# Changes to a nanobody against a Chloroflexota DOMON-like protein

A tryptophan on a surface loop is the landmark of this site on a DOMON-like domain-containing protein from Chloroflexota. Several glutamates and a loop bearing adjacent arginines share the site with it. The binder is a nanobody (VHH). All structures here are computed rather than measured, as is every verdict on whether a change strengthens, weakens or maintains binding.

Target sequence: MTKQTFSLVPFPATNLPDITVRGNISRQDNSVSLHYEVCGNIETIQFPESSITASRKDELWTATCFEFFLAIKDQPQYWEFNMSPSGDWNVFVMDAYRRVGFRAETKISRLPFDFKKHSHEYSLDVLANLNPIIPADRNIQIGIAAIVQSTDGQETYWALAHPAQQADFHLQEGFIITL

Starting nanobody: QVQLVESGGGLVQAGGSLRLSCAASGRSFYVNVFGWFRQAPGKEREIVGAIIESLDSTYYADSVRGRVTISRDYAQNTVYLQMNSLKPEDTAVYYCAADYYVKDDEYTRASAYKYWGQGTQVTVSS

In silico complex, binder last:
């Protein structure tokens, strides 16, 4: 599949950090390759420190966290992938919107990704093998998001789209990329 | 951070009704359980009822069963507590609470919830 580029839009807030969050996504051999770039005044962003041993962890969204969501087109079941700058991760499955049936997706046992600091940006590259959960011949809808915590403790919510009056990454109307 | 803000409290005569609101924001879309608690003067905080999203179910304490309804407005990201047939014994500060996950048998305990609103006073006069 050809790479699709994106820019994340912040949900309106009073003190938005002066950054951009953009990237690209593609699907090949039933694996998703997703790249994020965070550019701008990145010194104002709090990034979790690297864990000594990266592992599956809950509640990674309580700090700066990169996320993507996927569902088979027109199905209510969906998955949430969480990638922390610390190297920690998790994958959850929900049977429907509002986290119905919420639980860890144990069919995914590894989530390879790298978080790197460069001279003018941070990047995150994740490779997610979907074979355990998604048939290769099914189209999927993708939501892409990030929670960005500033050094002053403020949090802002970045996504492909914000279809509701509140920030809500779980709304499938926001899964606007097809792969 | 999950922010919770209660409203709708006030003075009401016995037999009356009130609807309390709990507006949620921040990381509220990660919340799995919303609980309504109350604390009367000189008493410990007690559960009134809860919504448990992962179980698609609601719970009501025996002391209020049949007189209260908990509901959620997903568009406004608000949880409501509708209280009917109010009694003077219902006089308390009412709190909205939330957490990302609570074990099945712990959602009635206040200590299981990380996020709390400021509370709203309900006074039921005879």
């Amino acid at each position: 599949m050809t790479k699709q580029t994106f820019s994340l839009v912040p949900f309106p807030a009073t003190n938005l950090p002066d950054i951009t969050v953009r990237g690209n996504i593609s699907r090949q051999d039933n694996s998703v390759s997703l790249h994020y770039e965070v550019c701008g005044n990145i010194e104002t962003i709090q990034f979790p420190e690297s864990s000594i041993t990266a592992s599956r962890k809950d509640e990674l969204w309580t700090a700066t966290c990169f996320e993507f969501f996927l569902a088979i087109k027109d199905q209510p079941q969906y998955w949430e992938f969480n990638m922390s700058p610390s190297g920690d991760w998790n994958v959850f499955v929900m049977d429907a919107y509002r986290r119905v049936g919420f639980r860890a997706e144990t069919k995914i046992s590894r989530l390879p990704f790298d978080f790197k600091k460069h001279s003018h940006e941070y990047s995150l590259d994740v490779l997610a093998n979907l074979n355990p959960i998604i048939p290769a011949d099914r189209n999927i809808q993708i939501g892409i998001a990030a929670i960005v915590q500033s050094t002053d403790g403020q949090e802002t919510y970045w996504a492909l789209a914000h279809p509701a009056q509140q920030a809500d990454f779980h709304l499938q109307e926001g899964f606007i990329i097809t792969l | 951070q999950v922010q919770l803000v209660e409203s709708g409290g006030g003075l009401v005569q016995a037999g009356g009704s009130l609807r309390l609101s709990c507006a949620a924001s921040g990381r509220s879309f990660y919340v799995n359980v919303f609980g309504w608690f109350r604390q009367a003067p000189g008493k410990e905080r007690e559960i009134v009822g809860a919504i448990i999203e992962s179980l698609d179910s609601t719970y009501y304490a025996d002391s209020v069963r049949g007189r209260v309804t908990i509901s959620r407005d997903y568009a406004q990201n608000t949880v409501y507590l509708q209280m009917n047939s109010l009694k003077p014994e219902d006089t308390a500060v009412y709190y909205c609470a939330a957490d990302y996950y609570v074990k099945d048998d712990e959602y009635t305990r206040a200590s299981a919830y990380k996020y709390w609103g400021q509370g709203t006073q309900v006074t039921v006069s005879s």

Numbering is sequential along each chain and follows no antibody scheme. In the starting model, CDR1 supplies much of the interface: binder Arg27 and Tyr30 lie against the target's tryptophan, Trp61, while binder Phe29 rests on target Ala167, Asp168 and Phe169. Each variant is built on and compared with the template, the best design so far.

## p.Tyr100Leu

The CDR3 change p.Tyr100Leu is predicted to be harmful. Binder Tyr100 lies against target Glu59 and Trp61, whereas the leucine variant cannot be placed reliably on the target. A branched aliphatic side chain may be a poor substitute for a flat ring beside tryptophan. The template keeps Tyr100.

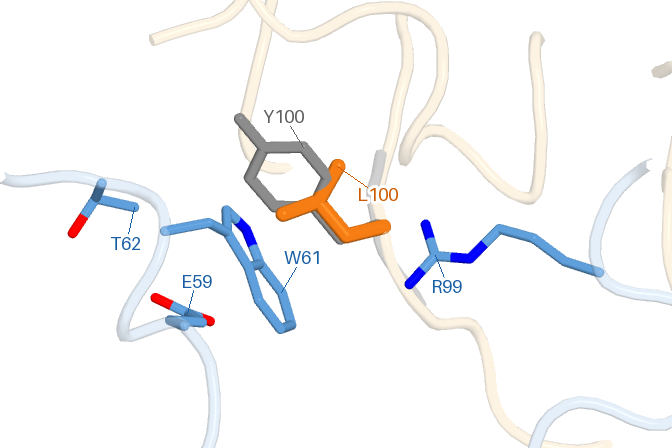
The p.Tyr100Leu change, with the old side chain gray, the new one orange, and target Glu59, Trp61, Thr62 and Arg99 blue. Each close-up shows one of several predicted models, with close polar atoms joined by dashes; the text follows the consensus of the predictions, so the two can differ.

## p.Tyr30Trp and p.Tyr100Phe

Together, p.Tyr30Trp and p.Tyr100Phe are predicted to be harmful. Binder Tyr30 touches target Trp61 and Ile147 and forms hydrogen bonds to Glu67 and, through its backbone, Arg99. The variant has no dependable pose. Both positions stay aromatic, so extra bulk at 30 or the loss of either hydroxyl could be responsible. Neither change is kept.

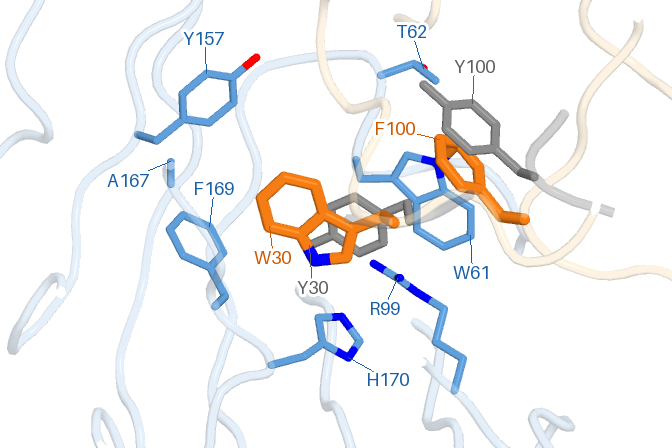
The p.Tyr30Trp and p.Tyr100Phe changes, with target residues including Trp61, Arg99 and Tyr157.

## p.Gly26Ser

For p.Gly26Ser in CDR1, the predicted effect is harmful. Binder Gly26 only grazes target Tyr157, yet with serine the binding geometry becomes uncertain. Glycine may permit a backbone shape that positions the neighboring Arg27, or there may be little room for a side chain. Gly26 stays.

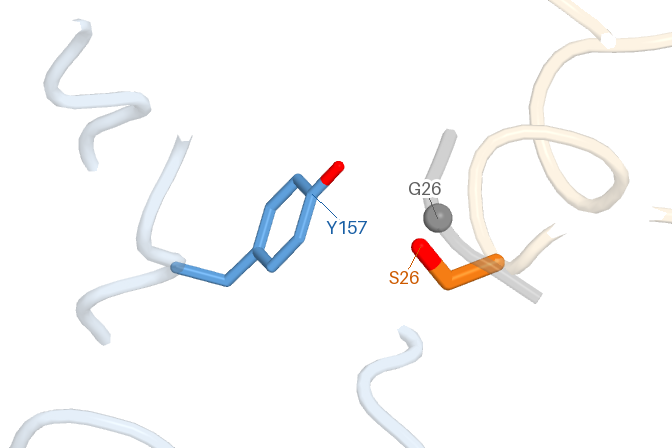
The p.Gly26Ser change beside target Tyr157.

## p.Val31Lys

The CDR1 change p.Val31Lys comes out as harmful in the prediction. Binder Val31 makes marginal contact with target Arg99, and the lysine variant yields no trustworthy complex. Placing a positive charge near that arginine is a plausible cost. The template is unchanged.

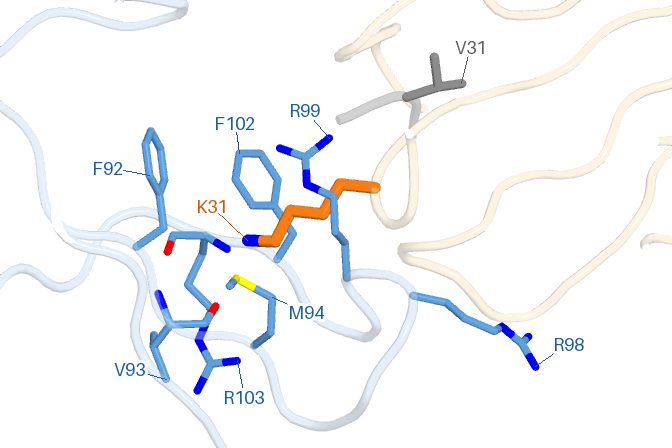
The p.Val31Lys variant laid onto the template's pose, with target residues including Arg98, Arg99, Phe102 and Arg103.

## p.Gly26Glu

Introducing p.Gly26Glu is predicted to be harmful. Glycine's faint contact with target Tyr157 gives way to an unresolved pose. Since small, neutral serine also fares poorly, the loss of glycine seems a likelier cause than the added charge. The change is dropped.

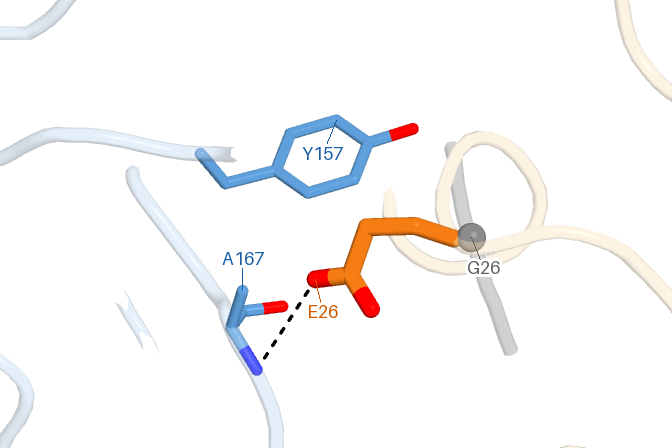
The p.Gly26Glu change with target Tyr157 and Ala167.

## p.Tyr30Phe and p.Tyr100His

The combination of p.Tyr30Phe and p.Tyr100His is predicted to be harmful. Phenylalanine lacks the hydroxyl needed for Tyr30's hydrogen bond to target Glu67, and histidine offers target Trp61 a smaller, more polar ring. Either could matter, but the pose is unreliable and the effects cannot be separated. Both tyrosines remain.

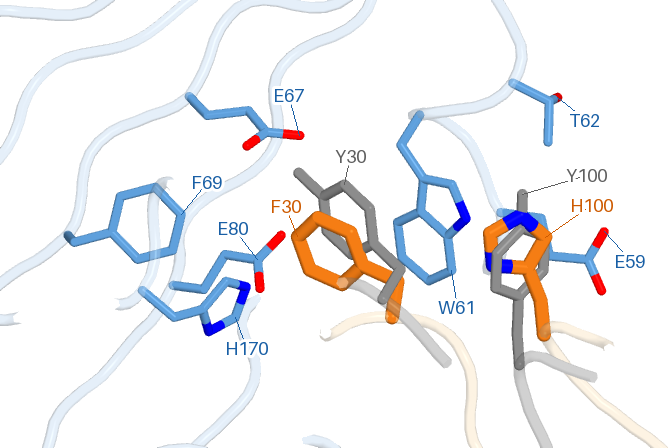
The p.Tyr30Phe and p.Tyr100His changes, with target residues including Glu59, Trp61, Glu67 and Glu80.

## p.Tyr101Ser

In CDR3, p.Tyr101Ser is predicted to be very helpful. Neither tyrosine nor serine makes a lasting contact with the target here, so the contacts do not explain the gain. An indirect effect on the loop's shape is possible. This variant becomes the template.

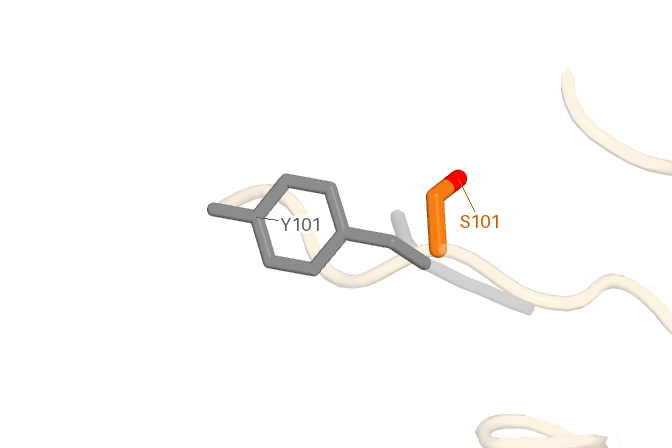
The p.Tyr101Ser change, with no target residue near enough to draw.

## p.Asn32Leu

A very harmful effect is predicted for p.Asn32Leu in CDR1. Binder Asn32 only brushes target Arg99, and the leucine variant finds no convincing placement. So light a contact hardly accounts for the loss; the polar amide may instead help organize CDR1. The template retains Asn32.

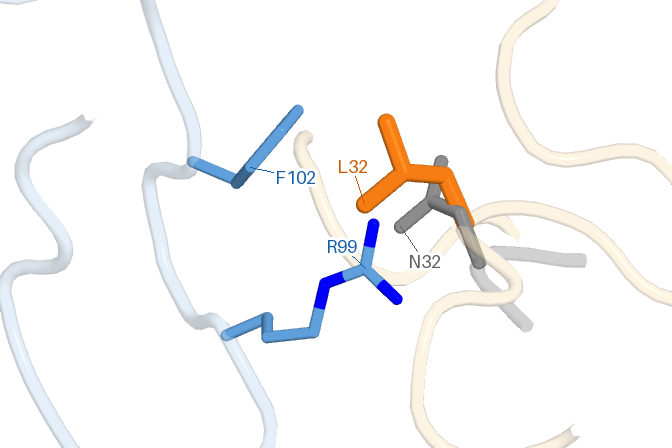
The p.Asn32Leu change with target Arg99 and Phe102.

## p.Tyr30Lys and p.Arg109Lys

Paired, p.Tyr30Lys and p.Arg109Lys are predicted to be helpful. Binder Lys30 preserves tyrosine's contact with target Trp61 and its backbone hydrogen bond to Arg99. It gives up target Ile147 and exchanges the hydrogen bond to Glu67 for salt bridges with Glu67 and Glu80. Lysine suits such a spot because its hydrocarbon stem can lie along a ring while its charged tip reaches carboxylates.

Binder position 109, in CDR3, has no persistent target contact before or after. Position 30 is thus the likelier source of the gain, although this variant does not isolate it. Both changes join Ser101 in the template.

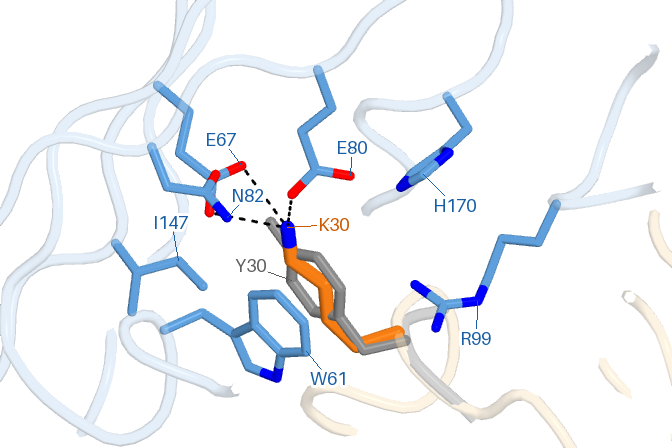
The p.Tyr30Lys change, with target residues including Trp61, Glu67, Glu80 and Arg99.

## p.Ala112Gly

The CDR3 change p.Ala112Gly is predicted to be harmless, leaving the design about level with the template. Neither residue engages the target consistently, which fits a methyl group being dispensable here. With nothing gained, Ala112 stays.

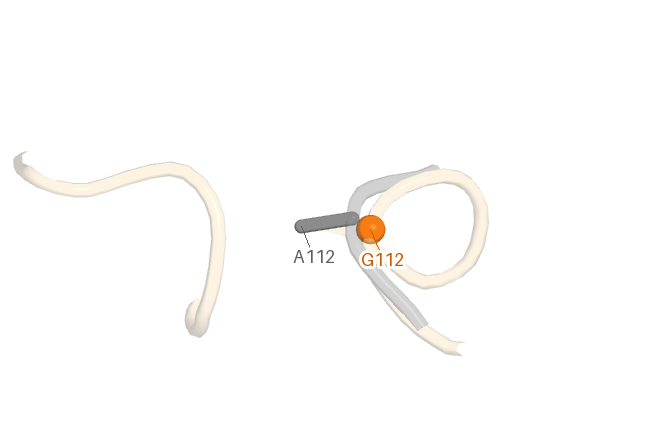
The p.Ala112Gly change, with no target residue within drawing range.

## p.Lys30Glu

Reversing the charge with p.Lys30Glu is predicted to be very harmful. Binder Glu30 keeps the Trp61 contact and the backbone bond to Arg99, but now sets a negative charge beside target Glu67 and Glu80, lysine's former partners. Elsewhere, binder Asp99 comes close to the like-charged target Glu59.

The variant does gain contacts: Glu30 forms a salt bridge with target Arg99 and a hydrogen bond to His170, and binder Tyr100 meets target Thr62. Repulsion and the lost salt bridges apparently outweigh them. The template keeps Lys30.

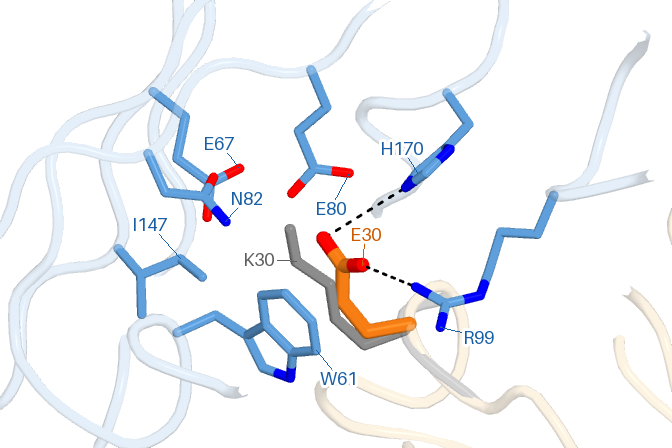
The p.Lys30Glu change, with target residues including Glu67, Glu80, Arg99 and His170.

## p.Lys30Ile

With p.Lys30Ile, the predicted effect is very harmful. Isoleucine cannot pair with target Glu67 and Glu80 as lysine does, and no reliable pose emerges. Taken with the glutamate result, this suggests that avoiding repulsion is not enough and that these carboxylates need a complementary partner. Lys30 remains.

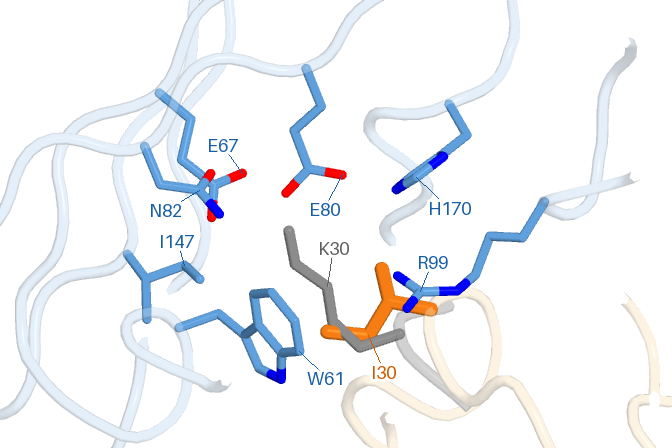
The p.Lys30Ile change, with target residues including Trp61, Glu67, Glu80 and Ile147.

## p.Lys114Arg

The CDR3 change p.Lys114Arg is predicted to be helpful. Both side chains form a salt bridge with target Glu59, so no new partner explains the gain. Arginine's broad, flat guanidinium group may meet the carboxylate with better geometry. Arg114 enters the template.

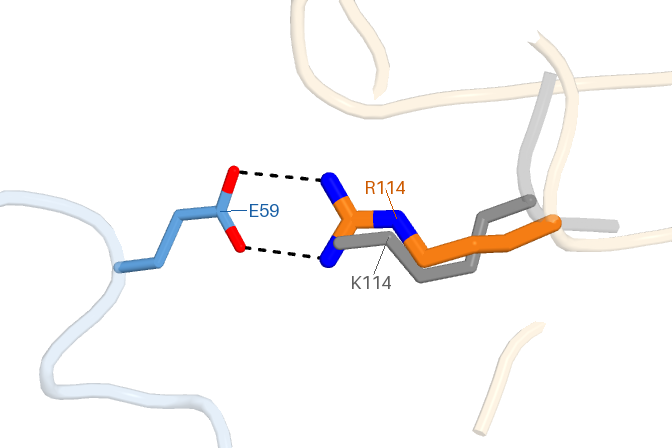
The p.Lys114Arg change beside target Glu59.

## p.Asp56Asn

In CDR2, p.Asp56Asn is predicted to be harmless, with no clear shift either way. The similarly shaped aspartate and asparagine both rest against target Val100, a contact that seems indifferent to charge. The template keeps Asp56.

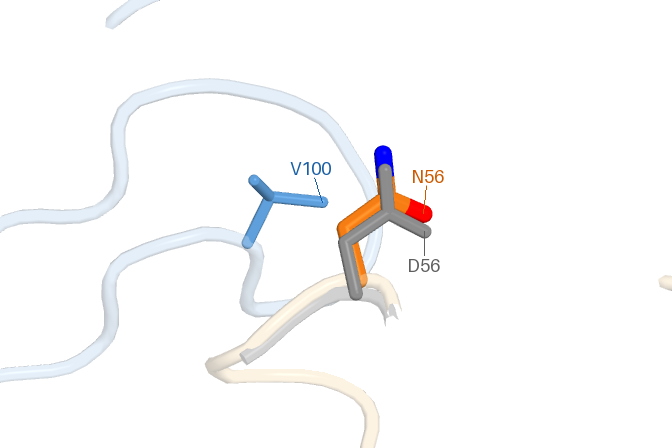
The p.Asp56Asn change beside target Val100.

## p.Glu53Trp

The prediction for p.Glu53Trp in CDR2 is that it is very harmful. Binder Glu53 skims target Arg98, Arg99 and Val100. Tryptophan settles against Arg98, while binder Phe29 loses its own contact with that arginine. The large ring may disturb CDR1's fit, and removing a negative charge beside a basic loop may add to the cost. Glu53 stays.

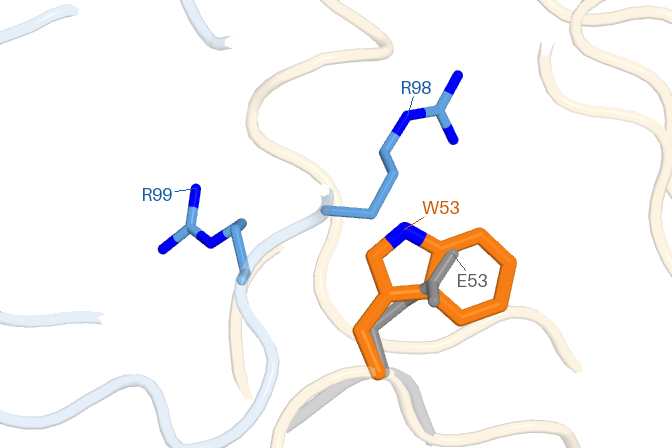
The p.Glu53Trp change with target Arg98 and Arg99.

## The resulting design

The best design carries p.Tyr30Lys, p.Tyr101Ser, p.Arg109Lys and p.Lys114Arg. It is predicted to be far better than the starting nanobody, and its interface is modelled with confidence.

Final sequence: QVQLVESGGGLVQAGGSLRLSCAASGRSFKVNVFGWFRQAPGKEREIVGAIIESLDSTYYADSVRGRVTISRDYAQNTVYLQMNSLKPEDTAVYYCAADYSVKDDEYTKASAYRYWGQGTQVTVSS

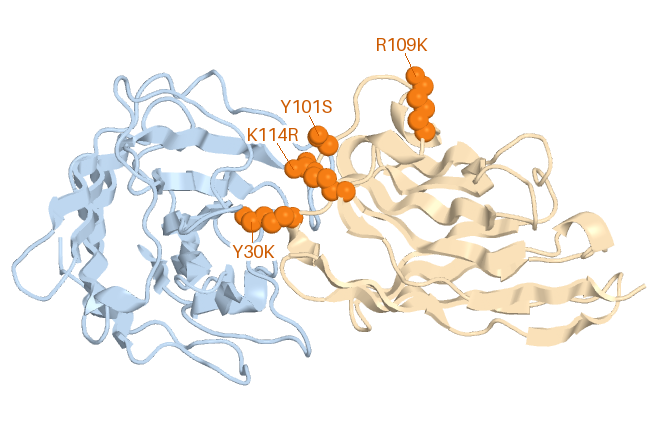
The whole final complex, with the target pale blue, the binder pale orange, and side chains that differ from the start as orange spheres.

## What this target wants from a binder

The predictions favor an interface built around target Trp61, with positive charges meeting the surrounding glutamates. At binder position 30 they favor lysine, which lies along Trp61 and reaches Glu67 and Glu80. At 114 they prefer arginine to lysine opposite target Glu59, and at 100 they prefer tyrosine to leucine against Glu59 and Trp61. Serine does much better than tyrosine at 101, for reasons the contacts do not reveal.

Other modelled contacts come from positions that are never varied. Binder Arg27 touches Trp61 and pairs with target Glu155, binder Phe29 sits among target Arg98, Tyr157 and Ala167 to Phe169, and framework Tyr74 rests on target Tyr97 and Arg98.

The predictions disfavor an acidic or branched hydrophobic residue at binder position 30 and the replacement of Gly26. Facing the target's arginine-bearing loop, they also disfavor lysine at 31, leucine at 32 and tryptophan at 53, so a residue that hardly touches the target is not necessarily free to change.